The nanobody covered a largely hydrophobic surface on a glycosyltransferase family A protein from Enterobacterales, formed by β-strand residues and neighbouring helices and loops. CDR2 lay along one strand, while CDR3 met the region near the end of the target chain shown here.

Target sequence: MINFTIFTPTYNRADTLERCYRSILLQKRIDIEWLIIDDGSTDNTKFLVEKFMAEGKIRIVYIYQNNAGKQVAWNVAIQNANGQYFIGLDSDDALYEDALSVLFPKNK

Starting nanobody: QVQLVESGGGLVQAGDSLRLSCAASGRISSNYQIAWFRQAPGKEREFVAAIYLGLPILYYADSVRGRFTISKDNAKNTVNLRMNSLKSEDTAIYYCAAVESTDLTRAEDPDFYDYWGQGTQVTVSS

Numbering runs sequentially along each chain and follows no antibody scheme. All structures and binding outcomes described here came from computation, and none from experiment.

## Step 1: Leu55 and Asp103

Replacing the binder's Leu55 with Arg and Asp103 with Tyr gave a far poorer predicted binder. Leu55 in CDR2 had rested against target Ile87, and Asp103 in CDR3 against target Pro105. The variant could not be placed reliably on the target. A charge beside isoleucine was plausibly unfavourable, but the effects of the two replacements could not be separated.

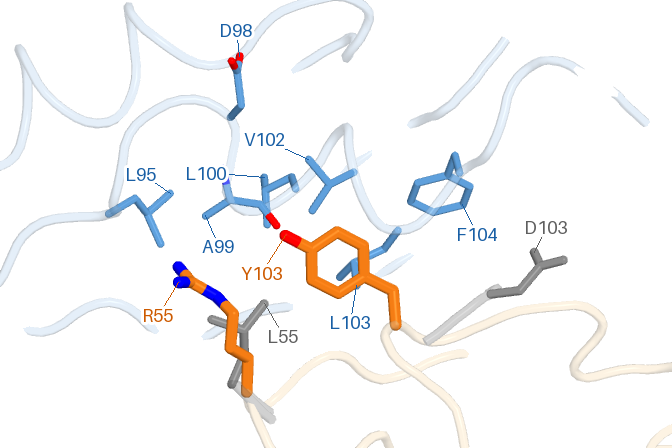
Leu55 to Arg and Asp103 to Tyr, laid onto the earlier pose near target Ala99, Leu100, Leu103 and Phe104, with old side chains gray, new ones orange and target residues blue. Here and below, any dashes link polar atoms that lie close in one sampled model; the description keeps to bonds found in a majority of the models.

## Step 2: Leu55 and Thr102

With Leu55 to Gly and Thr102 to Leu, the nanobody ranked far worse than the baseline, still the starting design. Glycine, having no side chain, gave up the contact with target Ile87, whereas either residue at 102 only grazed target Leu103. Lost hydrophobic packing was the likelier cause, and a new backbone hydrogen bond from binder Leu104 to target Tyr85 did not compensate.

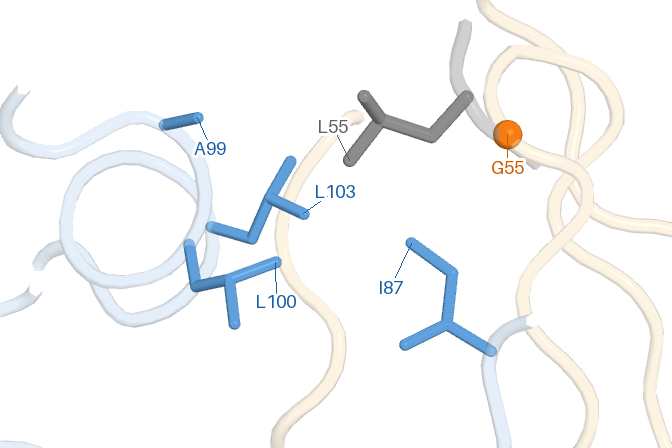
Leu55 to Gly beside target Ile87, Ala99, Leu100 and Leu103.

## Step 3: Glu100 and Thr105

Two CDR3 replacements, Glu100 to Asp and Thr105 to Asn, produced a better predicted binder, which became the baseline. Neither residue at 100 engaged the target consistently. Asn105 kept threonine's contact with target Phe104 and added a hydrogen bond to the backbone of target Pro105. The longer reach of its amide may explain the gain, although it was not tested alone.

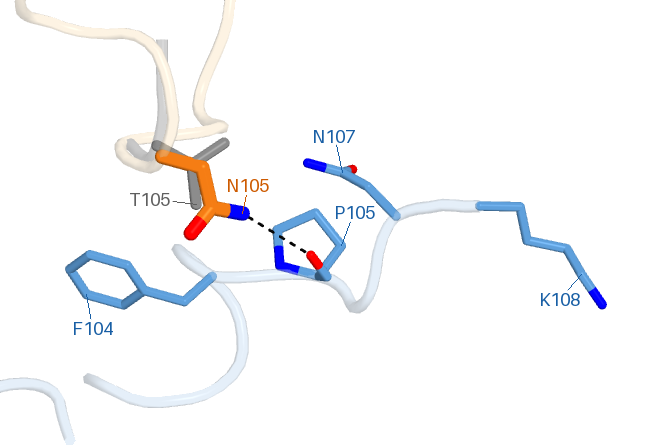
Thr105 to Asn near target Phe104, Pro105, Asn107 and Lys108.

## Step 4: Ile57

The CDR2 replacement Ile57 to Phe was expected to make a much weaker binder. Isoleucine had nestled among target Phe4, Tyr85 and Ile87, but with phenylalanine no dependable binding arrangement emerged. Both side chains are hydrophobic, so the bulk or shape of the ring was probably at fault.

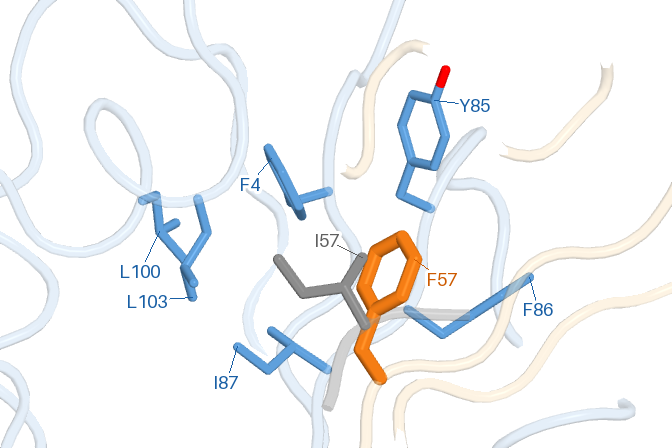
Ile57 to Phe among target Phe4, Tyr85 and Ile87.

## Step 5: Pro56

After Pro56 to Glu, the binder ranked better, and the replacement was carried forward. Proline had brushed target Phe86 and Ile87, and glutamate brushed only Phe86. These marginal contacts did not explain the improvement, though removing proline's ring may have let CDR2 settle more easily.

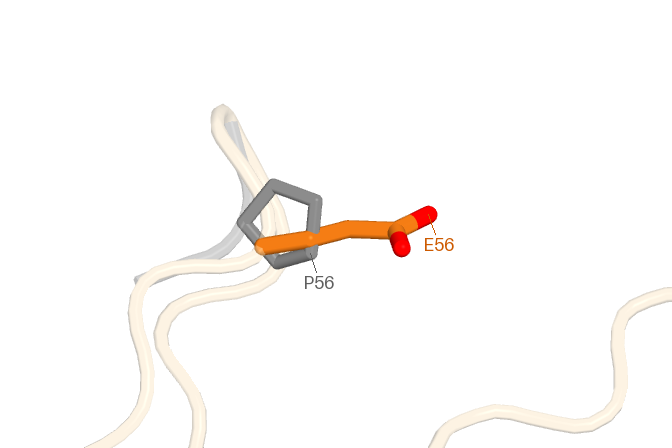
Pro56 to Glu, with no target residue close enough to be drawn.

## Step 6: Leu58

Leu58 to Ile left the ranking essentially unchanged, and the baseline kept leucine. Isoleucine lost the packing against target Phe86 but retained both the contact with target Trp74 and the main-chain hydrogen bond to Phe86. That bond needs no particular side chain, which may account for the tolerance.

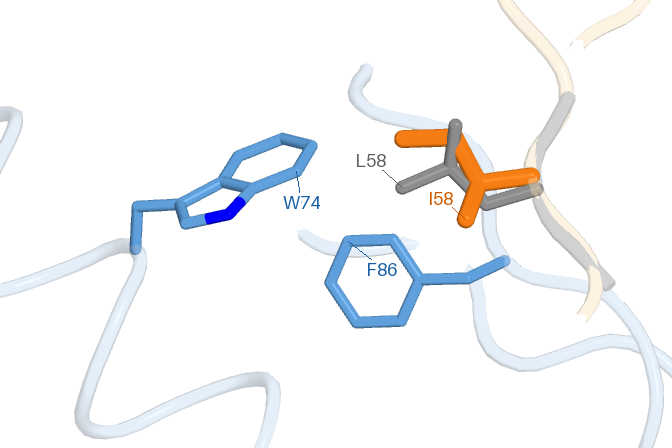
Leu58 to Ile beside target Trp74 and Phe86.

## Step 7: Ile57 and Tyr59

Combining Ile57 to Leu with Tyr59 to Lys yielded a much poorer predicted binder. Leu57 still met target Phe4 and Ile87 but lost Tyr85, while Lys59 kept target Tyr85 but lost Gln84. Binder Leu55 also left target Ile87, and framework Arg65 lost its hydrogen bond to the backbone of target Gly83. Despite new CDR3 contacts, the fit along the strand appeared to loosen, and either replacement could have been responsible.

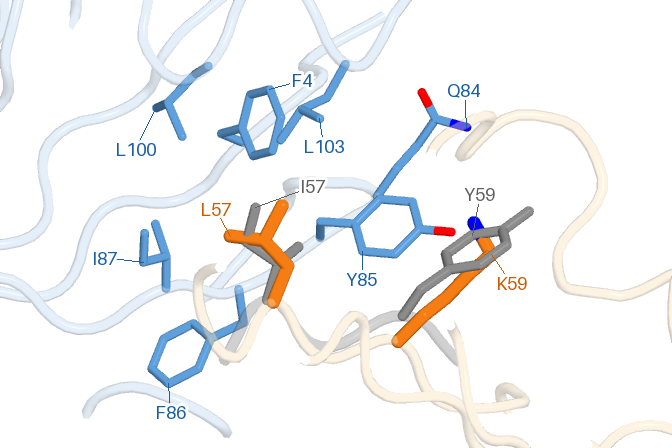
Ile57 to Leu and Tyr59 to Lys against target Phe4, Gln84, Tyr85 and Ile87.

## Step 8: Leu55

The binder carrying Leu55 to Ile alone ranked far worse. Both isomers lay against target Ile87, so the contacts offered no explanation. Isoleucine branches closer to the backbone, which may have suited the loop less well. Hydrophobicity alone was evidently insufficient here.

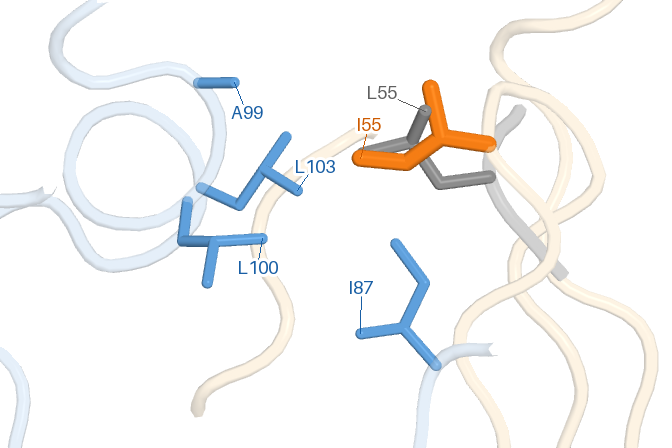
Leu55 to Ile near target Ile87, Ala99, Leu100 and Leu103.

## Step 9: Ile57 and Tyr59

Ile57 to Phe, now paired with Tyr59 to Leu, was expected to give a far weaker binder. The original residues had together covered target Phe4, Gln84, Tyr85 and Ile87, whereas the variant formed no convincing complex. Phe57 had done the same by itself in step 4, so little could be learned about Leu59 except that it offered no rescue.

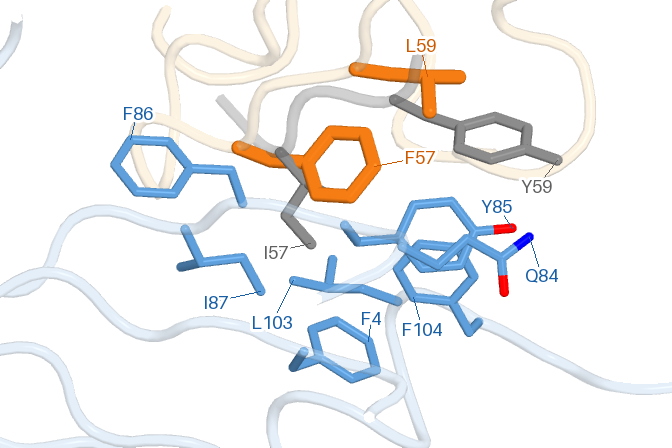
Ile57 to Phe and Tyr59 to Leu near target Phe4, Gln84, Tyr85 and Ile87.

## Step 10: Leu58 and Tyr59

A variant with Leu58 to Arg and Tyr59 to Phe ranked about level with the baseline and was not adopted. Arg58 lost the packing against target Trp74 and Phe86 but preserved the main-chain bond to Phe86. Binder Thr69 also lost touch with Trp74. Phe59 covered target Gln84 and Tyr85 as tyrosine had. This suggested that the backbone mattered most at 58, and the ring more than the hydroxyl at 59.

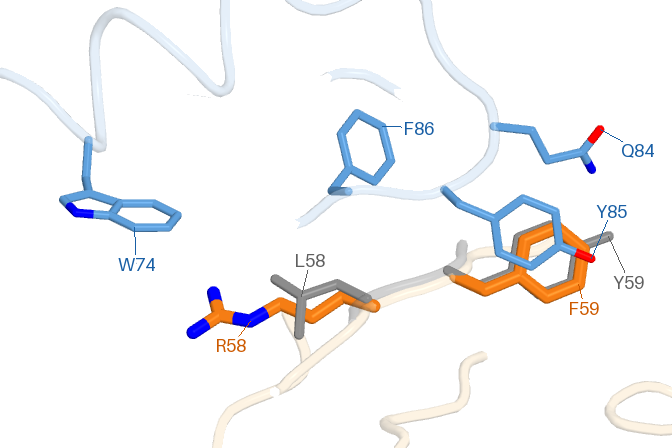
Leu58 to Arg and Tyr59 to Phe along target Trp74, Gln84, Tyr85 and Phe86.

## Step 11: Asn105 and Pro110

In CDR3, Asn105 to Glu with Pro110 to Leu made no appreciable difference to predicted binding, and the baseline stood. Glu105 stayed against target Phe104 but, lacking a side-chain donor, lost the hydrogen bond to target Pro105. Neither residue at 110 made lasting contact. The result cast doubt on that bond as the sole source of the gain in step 3.

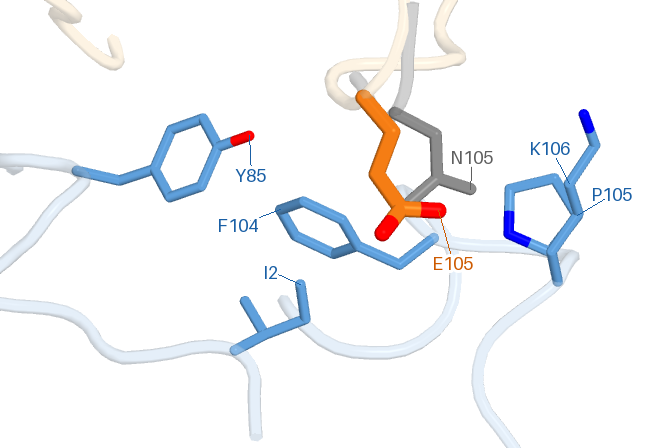
Asn105 to Glu near target Tyr85, Phe104, Pro105 and Lys106.

## Step 12: Ile57

Ile57 to Ser made the nanobody a far poorer predicted binder. Serine only skimmed target Phe4, Tyr85, Phe86 and Ile87, and the small polar side chain probably left this hydrophobic patch underfilled. New contacts from binder Tyr60 to target Ile78 and from binder Leu104 to target Phe4 did not offset the loss.

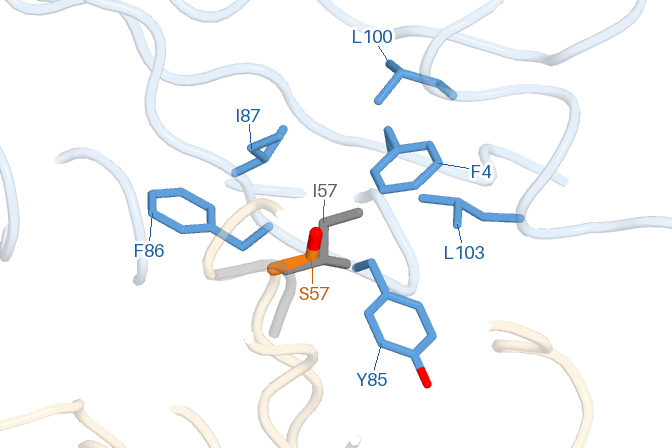
Ile57 to Ser facing target Phe4, Tyr85, Phe86 and Ile87.

## Step 13: Tyr52

With Tyr52 to Asn in CDR2, the design ranked much worse. Tyrosine had leaned on target Leu103, whereas the shorter, polar asparagine found no consistent partner. Although binder Arg65 gained a contact with target Phe86, uncovering the leucine seemed to cost more.

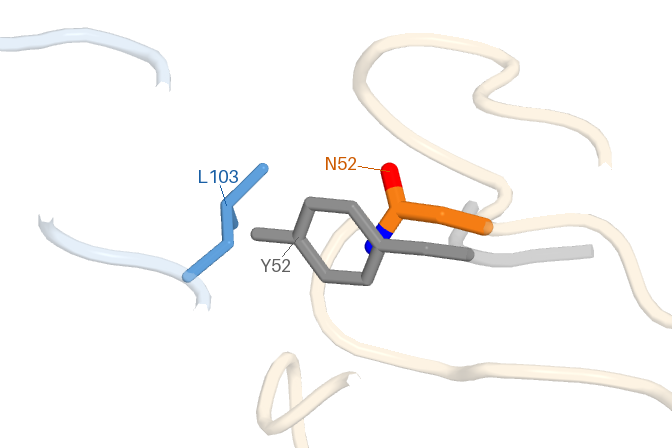
Tyr52 to Asn beside target Leu103.

## Step 14: Ala107 and Phe112

Together, Ala107 to Gln and Phe112 to Tyr were expected to give a stronger binder, and both entered the baseline. Neither original CDR3 residue had held a contact with the target. Gln107 just reached target Tyr85, while Tyr112 remained unengaged. Such slight contact did not account for the gain, and neither replacement could be credited individually.

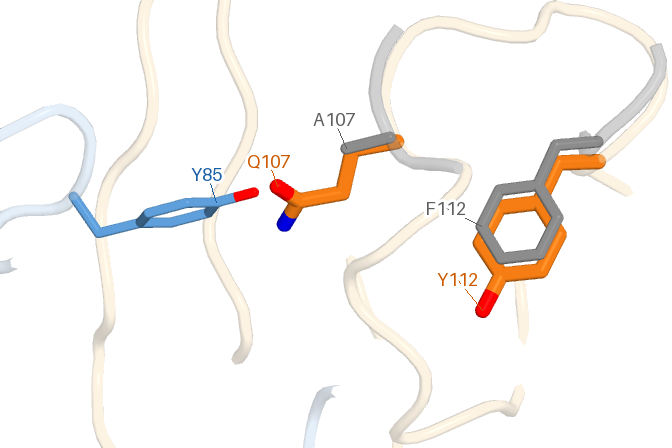
Ala107 to Gln and Phe112 to Tyr, shown with target Tyr85.

## Step 15: Leu58 and Leu104

The binder with Leu58 to Tyr and Leu104 to Pro ranked far worse. Tyr58 preserved leucine's contacts with target Trp74 and Phe86. Leu104 had sat against target Tyr85, Leu103 and Phe104, with a main-chain hydrogen bond to Leu103. Proline, which has no backbone NH, lost that bond and met only target Tyr85 and Pro105. The whole binder shifted, and its Leu55, Asp103 and Asn105 lost their former packing partners while other contacts formed. Proline was the likelier cause, though it was not isolated.

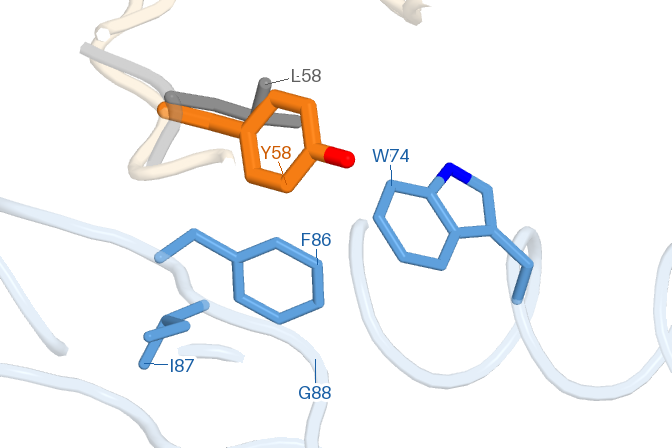
Leu58 to Tyr near target Trp74, Phe86, Ile87 and Gly88.

## Step 16: Tyr52

Tyr52 to Val resulted in a much poorer predicted binder. Valine did not maintain the contact with target Leu103, and binder Leu55 parted from target Ile87, although binder Leu104 gained a backbone hydrogen bond to target Tyr85. Since short polar and short hydrophobic side chains both fared badly, the position seemed to need tyrosine's reach or ring.

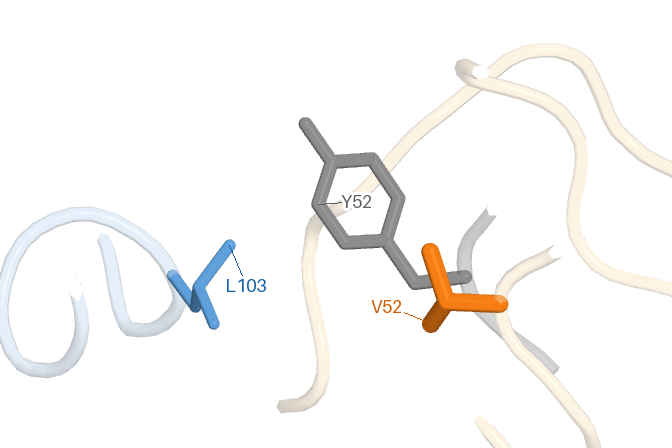
Tyr52 to Val beside target Leu103.

## Step 17: Ile57

Following Ile57 to Asn, the nanobody was expected to be a far weaker binder, and its position on the target became uncertain. Asparagine is close to isoleucine in size, but its amide was presumably costly to bury among target Phe4, Tyr85 and Ile87. Taken with the other replacements here, this pointed to a need for both nonpolar character and a particular shape.

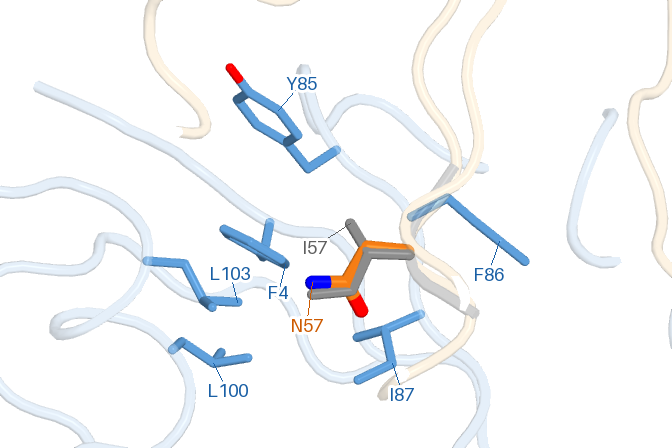
Ile57 to Asn, laid onto the earlier pose among target Phe4, Tyr85 and Ile87.

## Step 18: Thr102

Thr102 to Ala in CDR3 ranked about the same as the baseline and was not retained. Both residues made only glancing contact with target Leu103, so threonine's hydroxyl and branch probably contributed little.

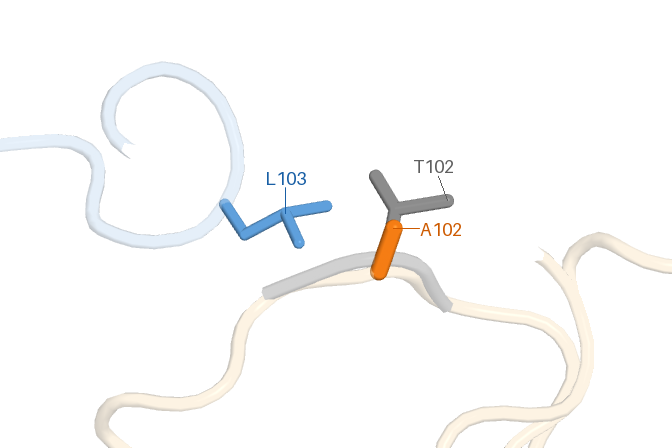
Thr102 to Ala beside target Leu103.

## The resulting design

The best design was the baseline set in step 14, which ranked far better than the starting nanobody and had a confidently predicted interface. It carried Pro56 to Glu, Glu100 to Asp, Thr105 to Asn, Ala107 to Gln and Phe112 to Tyr.

Final nanobody: QVQLVESGGGLVQAGDSLRLSCAASGRISSNYQIAWFRQAPGKEREFVAAIYLGLEILYYADSVRGRFTISKDNAKNTVNLRMNSLKSEDTAIYYCAAVDSTDLNRQEDPDYYDYWGQGTQVTVSS

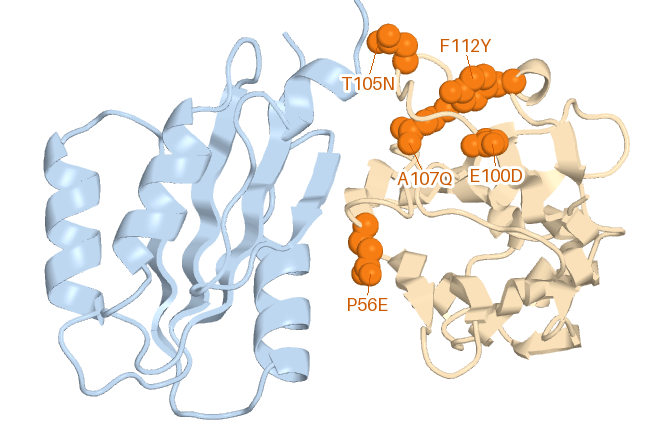
The final complex, with the target pale blue, the binder pale orange and side chains that differ from the start as orange spheres.

The predictions favoured a closely fitted hydrophobic core in CDR2: Tyr52 reaching target Leu103, Leu55 against target Ile87, and Ile57 among target Phe4, Tyr85 and Ile87. Binder position 58 tolerated different side chains while its backbone stayed bonded to target Phe86, and position 59 appeared best served by an aromatic ring over target Gln84 and Tyr85. In CDR3, the favoured design kept Leu104, with its nonpolar contacts and backbone bond to target Leu103, flanked by Asp103 at target Pro105 and Asn105 at target Phe104, Pro105 and Lys108.

The predictions argued against shortening binder residue 52, altering the size, branching or polarity of 55 or 57, and probably placing proline at 104. Every predicted gain came from replacements around this core that left its side chains intact.